Tuning a nanobody against a Cellvibrio ABM domain

The starting design was a 115-residue nanobody, modelled with its three binding loops (the CDRs) and part of its framework resting against an ABM domain-containing protein from an unclassified Cellvibrio. All structures and binding outcomes here are predictions, with no measurements behind them.

Target sequence: MAITRINNFEAKVGSEQKLYEFLQSVISVVKNCPGCIGCQLLRSTENSANLVIVEQWDSIEAHRNAASAIPPEQLKAAYDFFATPPSGSYYTE

Starting nanobody: QVQLVESGGGLVQAGGSLRLSCAASGFTSSEGRLYWYRQAPGKEREWVAAILMDDTGIEYADSVKGRFTISRDNAKNTVYLQMNSLKPEDTAVYYCYVYQYLDYWGQGTQVTVSA

The two are predicted to dock like this:
Amino acid sequence: MAITRINNFEAKVGSEQKLYEFLQSVISVVKNCPGCIGCQLLRSTENSANLVIVEQWDSIEAHRNAASAIPPEQLKAAYDFFATPPSGSYYTE
Amino acid sequence: QVQLVESGGGLVQAGGSLRLSCAASGFTSSEGRLYWYRQAPGKEREWVAAILMDDTGIEYADSVKGRFTISRDNAKNTVYLQMNSLKPEDTAVYYCYVYQYLDYWGQGTQVTVSA
């Protein structure tokens, strides 16, 4: 049964475009990971600092395994862009 | 796999101090950011302090600046939250949280500050 992962991000003032570009790079890695059905980066129309990645996975385990594909140095560079800690949750229909 | 275990919570009078610990396994000093969150009864979780595991990205929420200090001990792979000048409003369950593409939560430790 497919699993939806919704990840929430908030950029610091002035870091909105840098965060967007970083998240695009995350998507280009994640979409090729085993068990990824699809993923999409969204911007909030109400607040450009708020971004969401919606991912579809074969399983929760597939999503957890994808973490190893994210280079730690790229993620470290992005921490300065976050106004608040990123968060996410799993959903099913 | 990252595992997080908090300790050091308890009951303290207003104006007092506590030191919380978060023992992390599967987590290295150069690879993640650790946050301390808290959740008071009936309220949403809020982050209060953050540190990069290489000591470079220390941040505090405005509500705790000047009173709380986050630090780490590389040898023990442990992050600390020193809480001074505690107020009843600081009463909450305190959690450590790591974001490393995945989100890892500890079980939490209760801090109660009496008037």

Residues are numbered sequentially along each chain, without an antibody scheme. The nanobody's Tyr35, Tyr37, Trp47 and Tyr97 gathered around Pro85 in a target loop, while its Arg33, Leu52 and Tyr99 met the target's helical Tyr79. Tyr101 and Leu102 of CDR3 lay against the target helix carrying His63 and Ala67. The nanobody's Asp54, Glu59 and Asp103 formed salt bridges with the target's Lys76, Lys12 and Arg5, respectively. Each variant was made from the running best and compared with it, beginning with this design.

For D103W, the model expected binding to fall sharply. Asp103 in CDR3 had paired with Arg5 on a target strand. Tryptophan removed the negative charge and added a bulky ring system, either of which could have hurt, and the variant could not be placed reliably on the target.

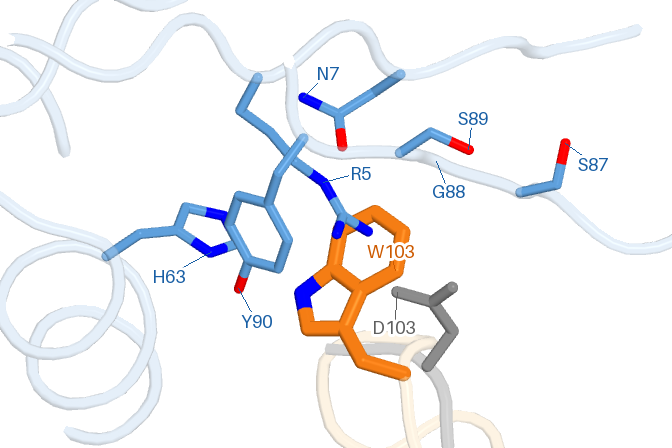
D103W laid onto the earlier design's pose near target Arg5 and Ser87, with the old side chain gray, the new one orange and target residues blue. Each close-up shows one of several predicted models, with close polar atoms joined by dashes; some don't hold up in repeat predictions, and the text doesn't count them.

Once Y97S was made, the predicted interaction weakened. Tyr97 in CDR3 had rested against target Pro85 and hydrogen-bonded to the backbone of Pro86. Serine made no lasting contact. It has a hydroxyl too, but was presumably too short to deliver it to the same place.

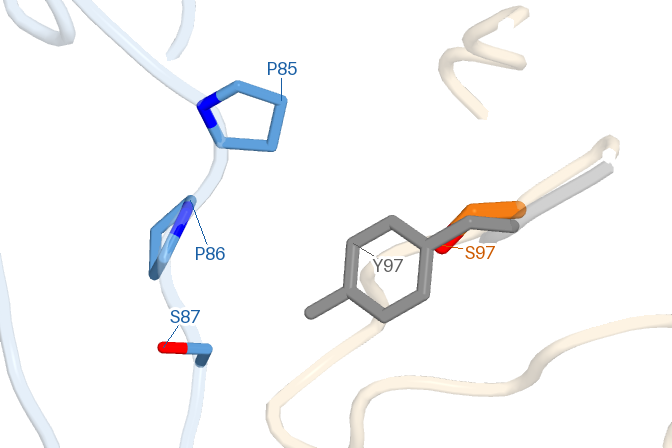
Y97S beside target Pro85, Pro86 and Ser87.

I'd call Y99R a heavy loss for predicted binding. Tyr99 in CDR3 had leaned on target Pro86 while its backbone hydrogen-bonded to target Tyr79. With arginine, no trustworthy arrangement emerged. A charged group may have been a poor match for these largely nonpolar neighbors.

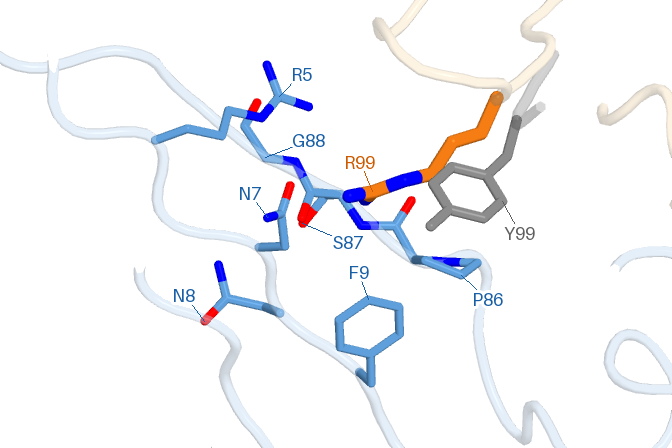
Y99R laid onto the earlier design's pose, near target Arg5, Phe9 and Pro86.

Scoring Y97R suggested much poorer binding. Arginine had the length that serine lacked, yet the model could not settle on a complex. Aromatic rings sit well against proline, so both results pointed to the value of tyrosine's ring on target Pro85, together with its hydrogen bond to Pro86.

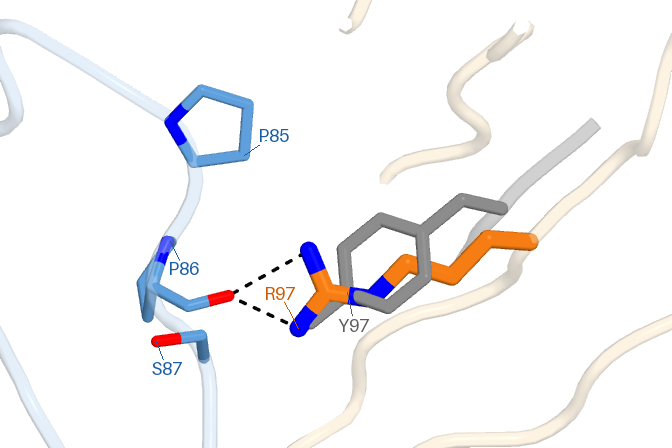
Y97R near target Pro85, Pro86 and Ser87.

With Y35H, the model expected a steep drop in binding. Tyr35 in CDR1 belonged to the aromatic cluster around target Pro85. Histidine's smaller, more polar ring may have covered the proline less well, though the variant's placement was too uncertain to tell.

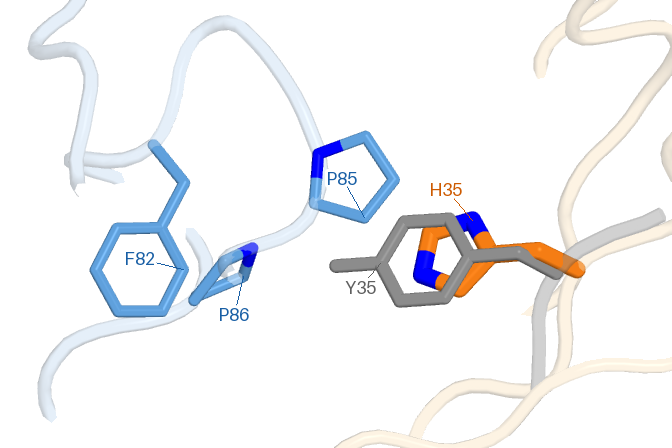
Y35H near target Phe82, Pro85 and Pro86.

Once D103H was in place, the modelled interaction was badly undermined, and again there was no dependable pose. Histidine is smaller than tryptophan but likewise offers target Arg5 no negative charge. The missing salt bridge was the simplest explanation for both results at this position.

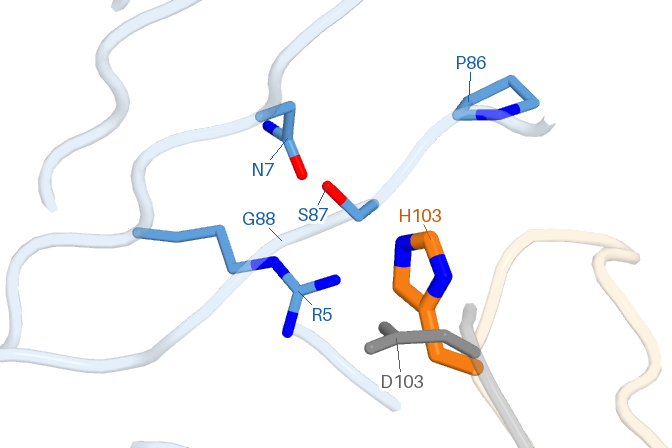
D103H laid onto the earlier design's pose, near target Arg5, Asn7 and Ser87.

I'd count Y99M as a large setback for predicted binding. Methionine replaced the ring beside target Pro86 with a flexible, nonpolar chain, and the nanobody's position became uncertain. Since it fared badly without arginine's charge, the site seemed to need the shape of an aromatic ring.

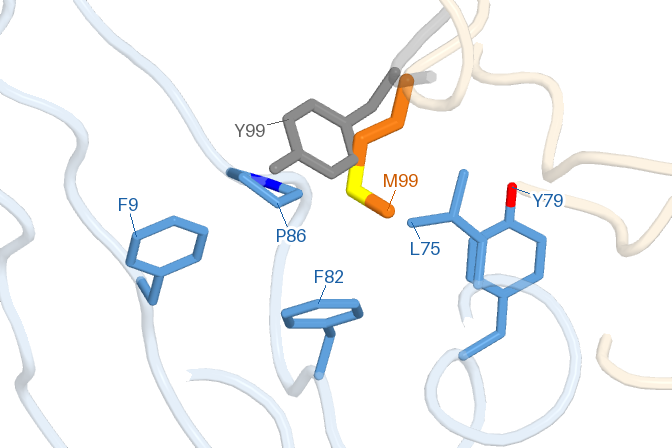
Y99M among target Phe9, Leu75, Tyr79, Phe82 and Pro86.

The calculation for E59W suggested poorer binding. Glu59 in CDR2 gave up its salt bridge with Lys12 in a target loop, and tryptophan only grazed target Asp80. The hydrogen bonds from nanobody Tyr99 to target Tyr79 and from nanobody Tyr101 to target His63 also disappeared. A new contact between Tyr99 and target Ser87 apparently did not compensate.

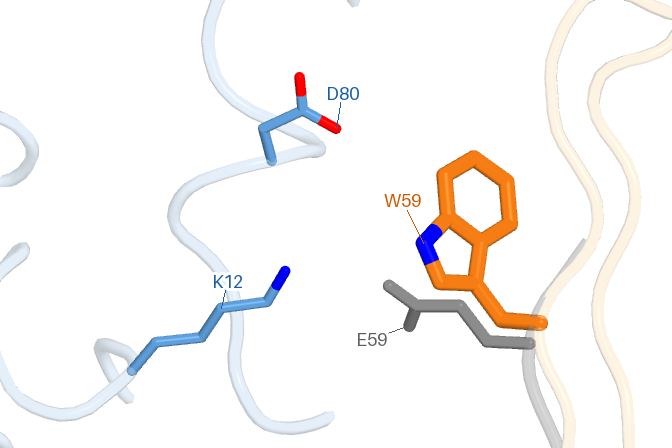
E59W with target Lys12 and Asp80.

For Y35F, binding was expected to fall. Phenylalanine still lay against target Pro85, so the contacts did not explain the decline. The only chemical difference was tyrosine's hydroxyl, which perhaps helped position the ring or its neighbors. The starting design remained the running best.

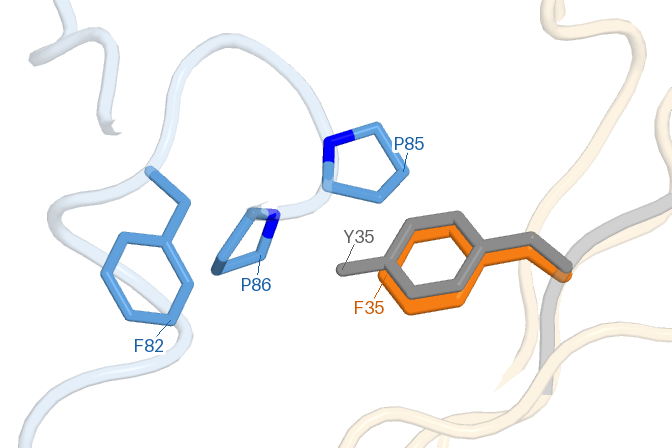
Y35F beside target Phe82, Pro85 and Pro86.

Once Q100N was made, the predicted interaction strengthened. Both glutamine and asparagine at this CDR3 position only brushed target Ala67, Leu75 and Tyr79. The gains appeared elsewhere, as nanobody Leu52 settled against target Lys76 and nanobody Tyr99 against target Tyr79. Shortening the side chain by one carbon may have let the loops sit more snugly. Q100N was carried forward.

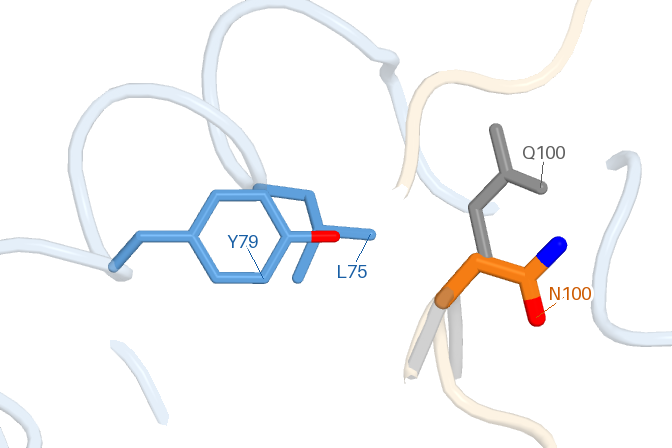
Q100N near target Leu75 and Tyr79.

I'd call Y99W a winner for predicted binding. In the running best, Tyr99 touched target Tyr79, Phe82 and Pro86. Tryptophan kept those contacts and the backbone hydrogen bond to Tyr79, and also reached target Phe9 and Leu75. Unlike arginine and methionine, it preserved an aromatic face, and its larger surface probably filled this hydrophobic pocket better. Nanobody Glu31 and Tyr101 also picked up contacts with target Pro72 and Val26, respectively. The running best became Y99W/Q100N.

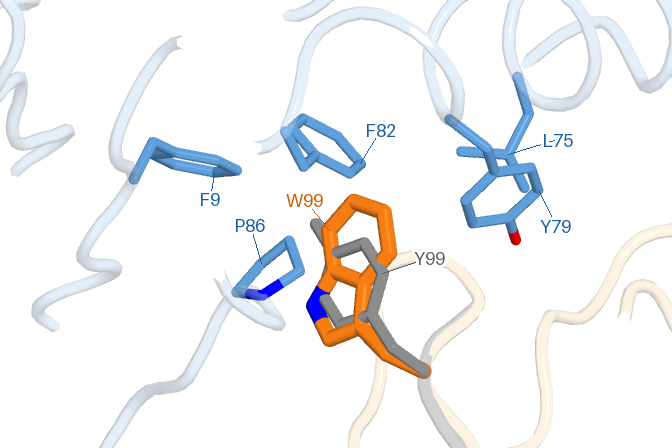
Y99W among target Phe9, Leu75, Tyr79, Phe82 and Pro86.

Scoring Y101F suggested essentially unchanged binding. Tyr101 had nestled among target Val26, Val30, His63, Ala66, Ala67 and Ile70, with a hydrogen bond to Glu55. Phenylalanine lost that bond and lay against target Phe22, Val26, Ile70 and Leu75, while its backbone hydrogen-bonded to Arg5. Nanobody Asp103 also gained contact with target Ser87 and Gly88. The new interactions seemed to balance the old, and Tyr101 stayed.

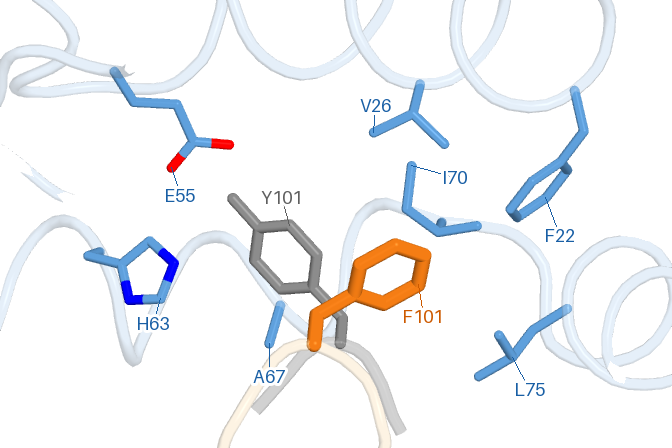
Y101F among target Phe22, Val26, Glu55, Ile70 and Leu75.

For L102H, the model expected weaker binding. Leu102 had rested on target His63, Arg64 and Ala67. Histidine kept His63 and Arg64 and added a hydrogen bond to target Tyr90, but left Ala67, and nanobody Arg33 lost its hydrogen bond to the backbone of target Tyr79. Leucine's nonpolar fit along the helix may have been worth more than the new polar contact.

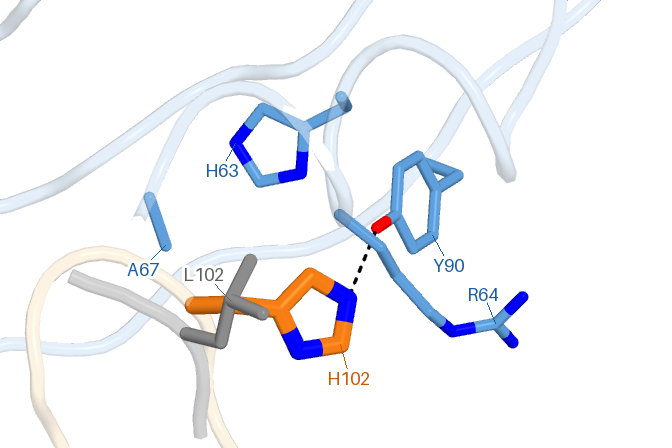
L102H with target His63, Arg64, Ala67 and Tyr90.

After E31D, the modelled interaction was about as strong as in the running best. Glu31 in CDR1 had touched target Pro72 and made a backbone hydrogen bond to Tyr79, whereas the shorter aspartate merely skimmed Pro72. Those contacts apparently contributed little, and Glu31 was retained.

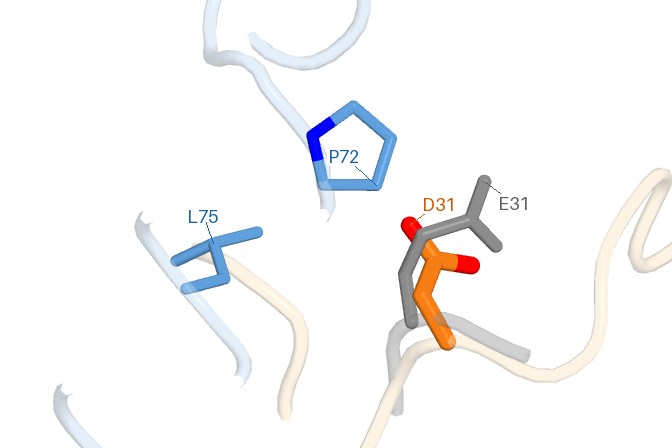
E31D near target Pro72 and Leu75.

I'd call Y101L neutral for predicted binding. Leucine sat against target Ala67, Ile70 and Leu75, with neither a ring nor the hydrogen bond to Glu55. Taken with the phenylalanine result, this suggested that the site accepted hydrophobic side chains of several shapes. The running best kept its tyrosine.

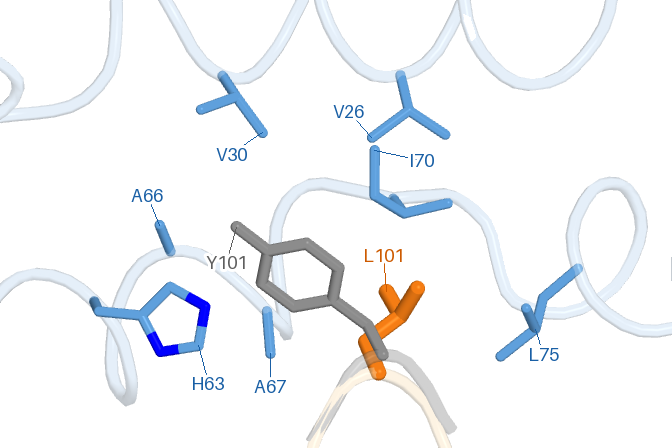
Y101L among target Val26, His63, Ala67, Ile70 and Leu75.

Scoring Y35N pointed to poorer binding. Asparagine still reached target Pro85, and nanobody Tyr101 gained packing against target Glu55, so the contacts gave no clear cause. A small amide was plausibly an incomplete substitute for tyrosine's ring and hydroxyl together.

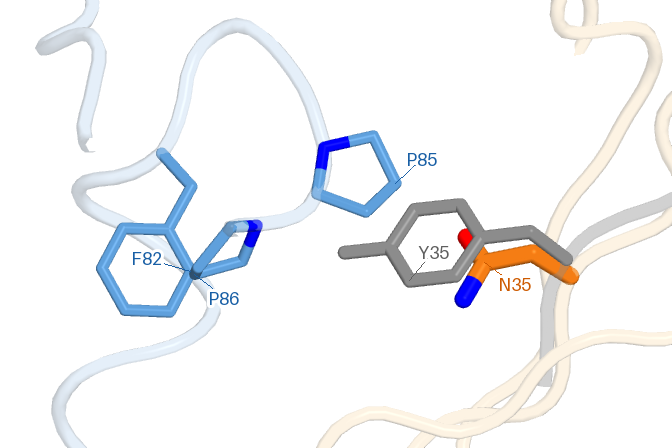
Y35N beside target Phe82, Pro85 and Pro86.

With Y35P, binding was expected to fall a long way. Proline met target Tyr79 instead of Pro85. Nanobody Trp47 also came off Pro85, and Trp99 lost its packing against Tyr79, although Tyr97 gained some against target Pro86. Besides removing the tyrosine ring, proline restricts the backbone and lacks an amide hydrogen, so it may have distorted this face of the nanobody.

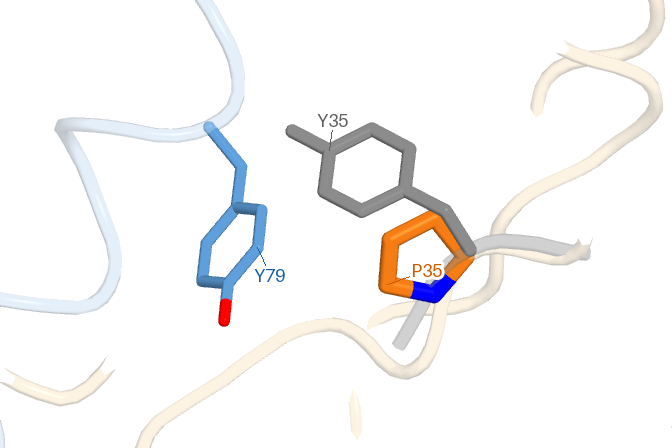
Y35P near target Tyr79, with the old binder laid onto the new pose.

Once G32Y was made, the computed interaction grew stronger. This CDR1 position had only a glancing contact with target Tyr79 before and after, and the gain elsewhere was nanobody Tyr101 packing against target Glu55. That left the improvement largely unexplained, though replacing a flexible glycine might have steadied the loop. G32Y joined Y99W/Q100N in the running best.

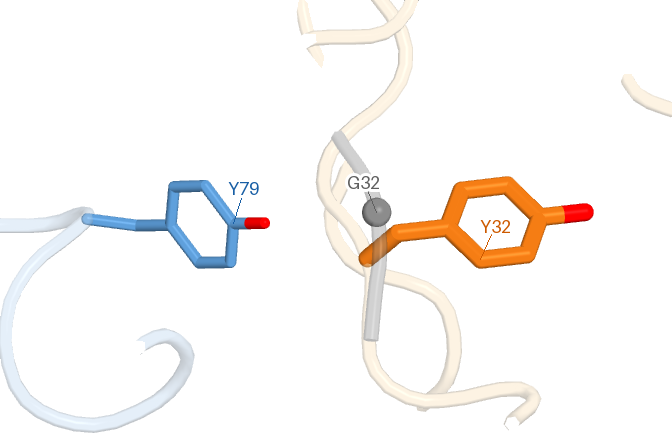
G32Y near target Tyr79.

I'd call R33F a loss for predicted binding. Arg33 in CDR1 had both lain against target Tyr79 and hydrogen-bonded to its backbone. Phenylalanine touched target Tyr79 and Phe82, and nanobody Asp54 gained packing against target Lys76. But a phenyl ring cannot donate that hydrogen bond, which probably mattered more than the added contact. Arg33 stayed.

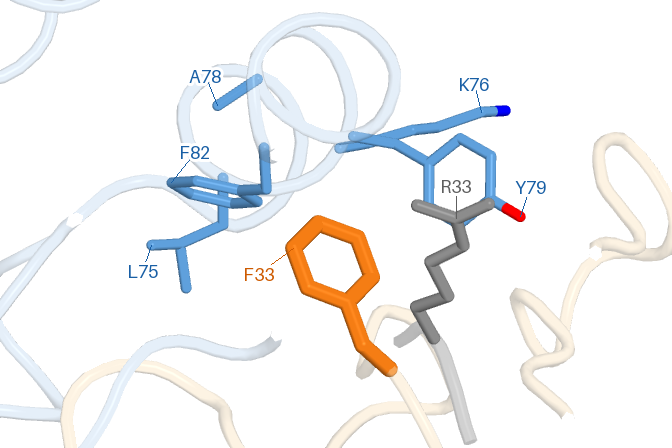
R33F near target Lys76, Tyr79 and Phe82.

The best design overall was G32Y/Y99W/Q100N. It had a confidently modelled interface and was predicted to bind far better than the start.

Final nanobody: QVQLVESGGGLVQAGGSLRLSCAASGFTSSEYRLYWYRQAPGKEREWVAAILMDDTGIEYADSVKGRFTISRDNAKNTVYLQMNSLKPEDTAVYYCYVWNYLDYWGQGTQVTVSA

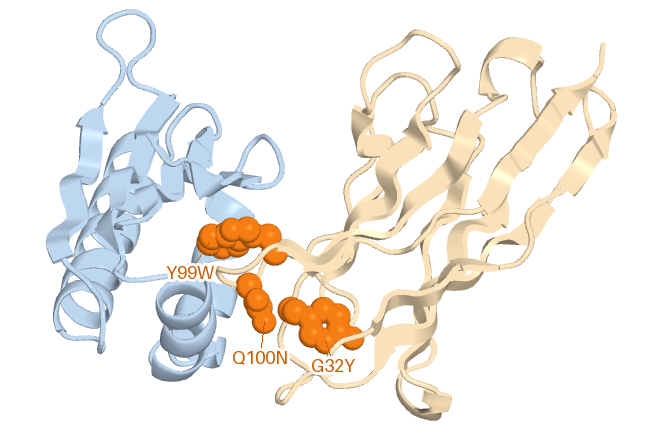
The whole final complex, with the target pale blue, the nanobody pale orange and the side chains of G32Y/Y99W/Q100N as orange spheres.

Against this target, the predictions favored aromatic side chains around Pro85 and in the neighboring hydrophobic pocket. The nanobody's Tyr35, Tyr37, Trp47 and Tyr97 surrounded the proline, and tyrosine beat every replacement tried at 35 and 97. Tryptophan at 99 best suited the pocket formed by target Phe9, Leu75, Tyr79, Phe82 and Pro86. Around that core, the model preferred acidic residues at 59 and 103, facing target Lys12 and Arg5, arginine at 33 to reach the backbone of target Tyr79, and leucine over histidine at 102.

The predictions also favored the nanobody's Tyr32 and Asn100, although both hardly met the target. Position 101 accepted tyrosine, phenylalanine or leucine, and position 31 took either acidic residue. The changes to avoid were trading a salt bridge for a bulky ring, replacing the tyrosines beside target Pro85, and putting a nonaromatic side chain at nanobody position 99.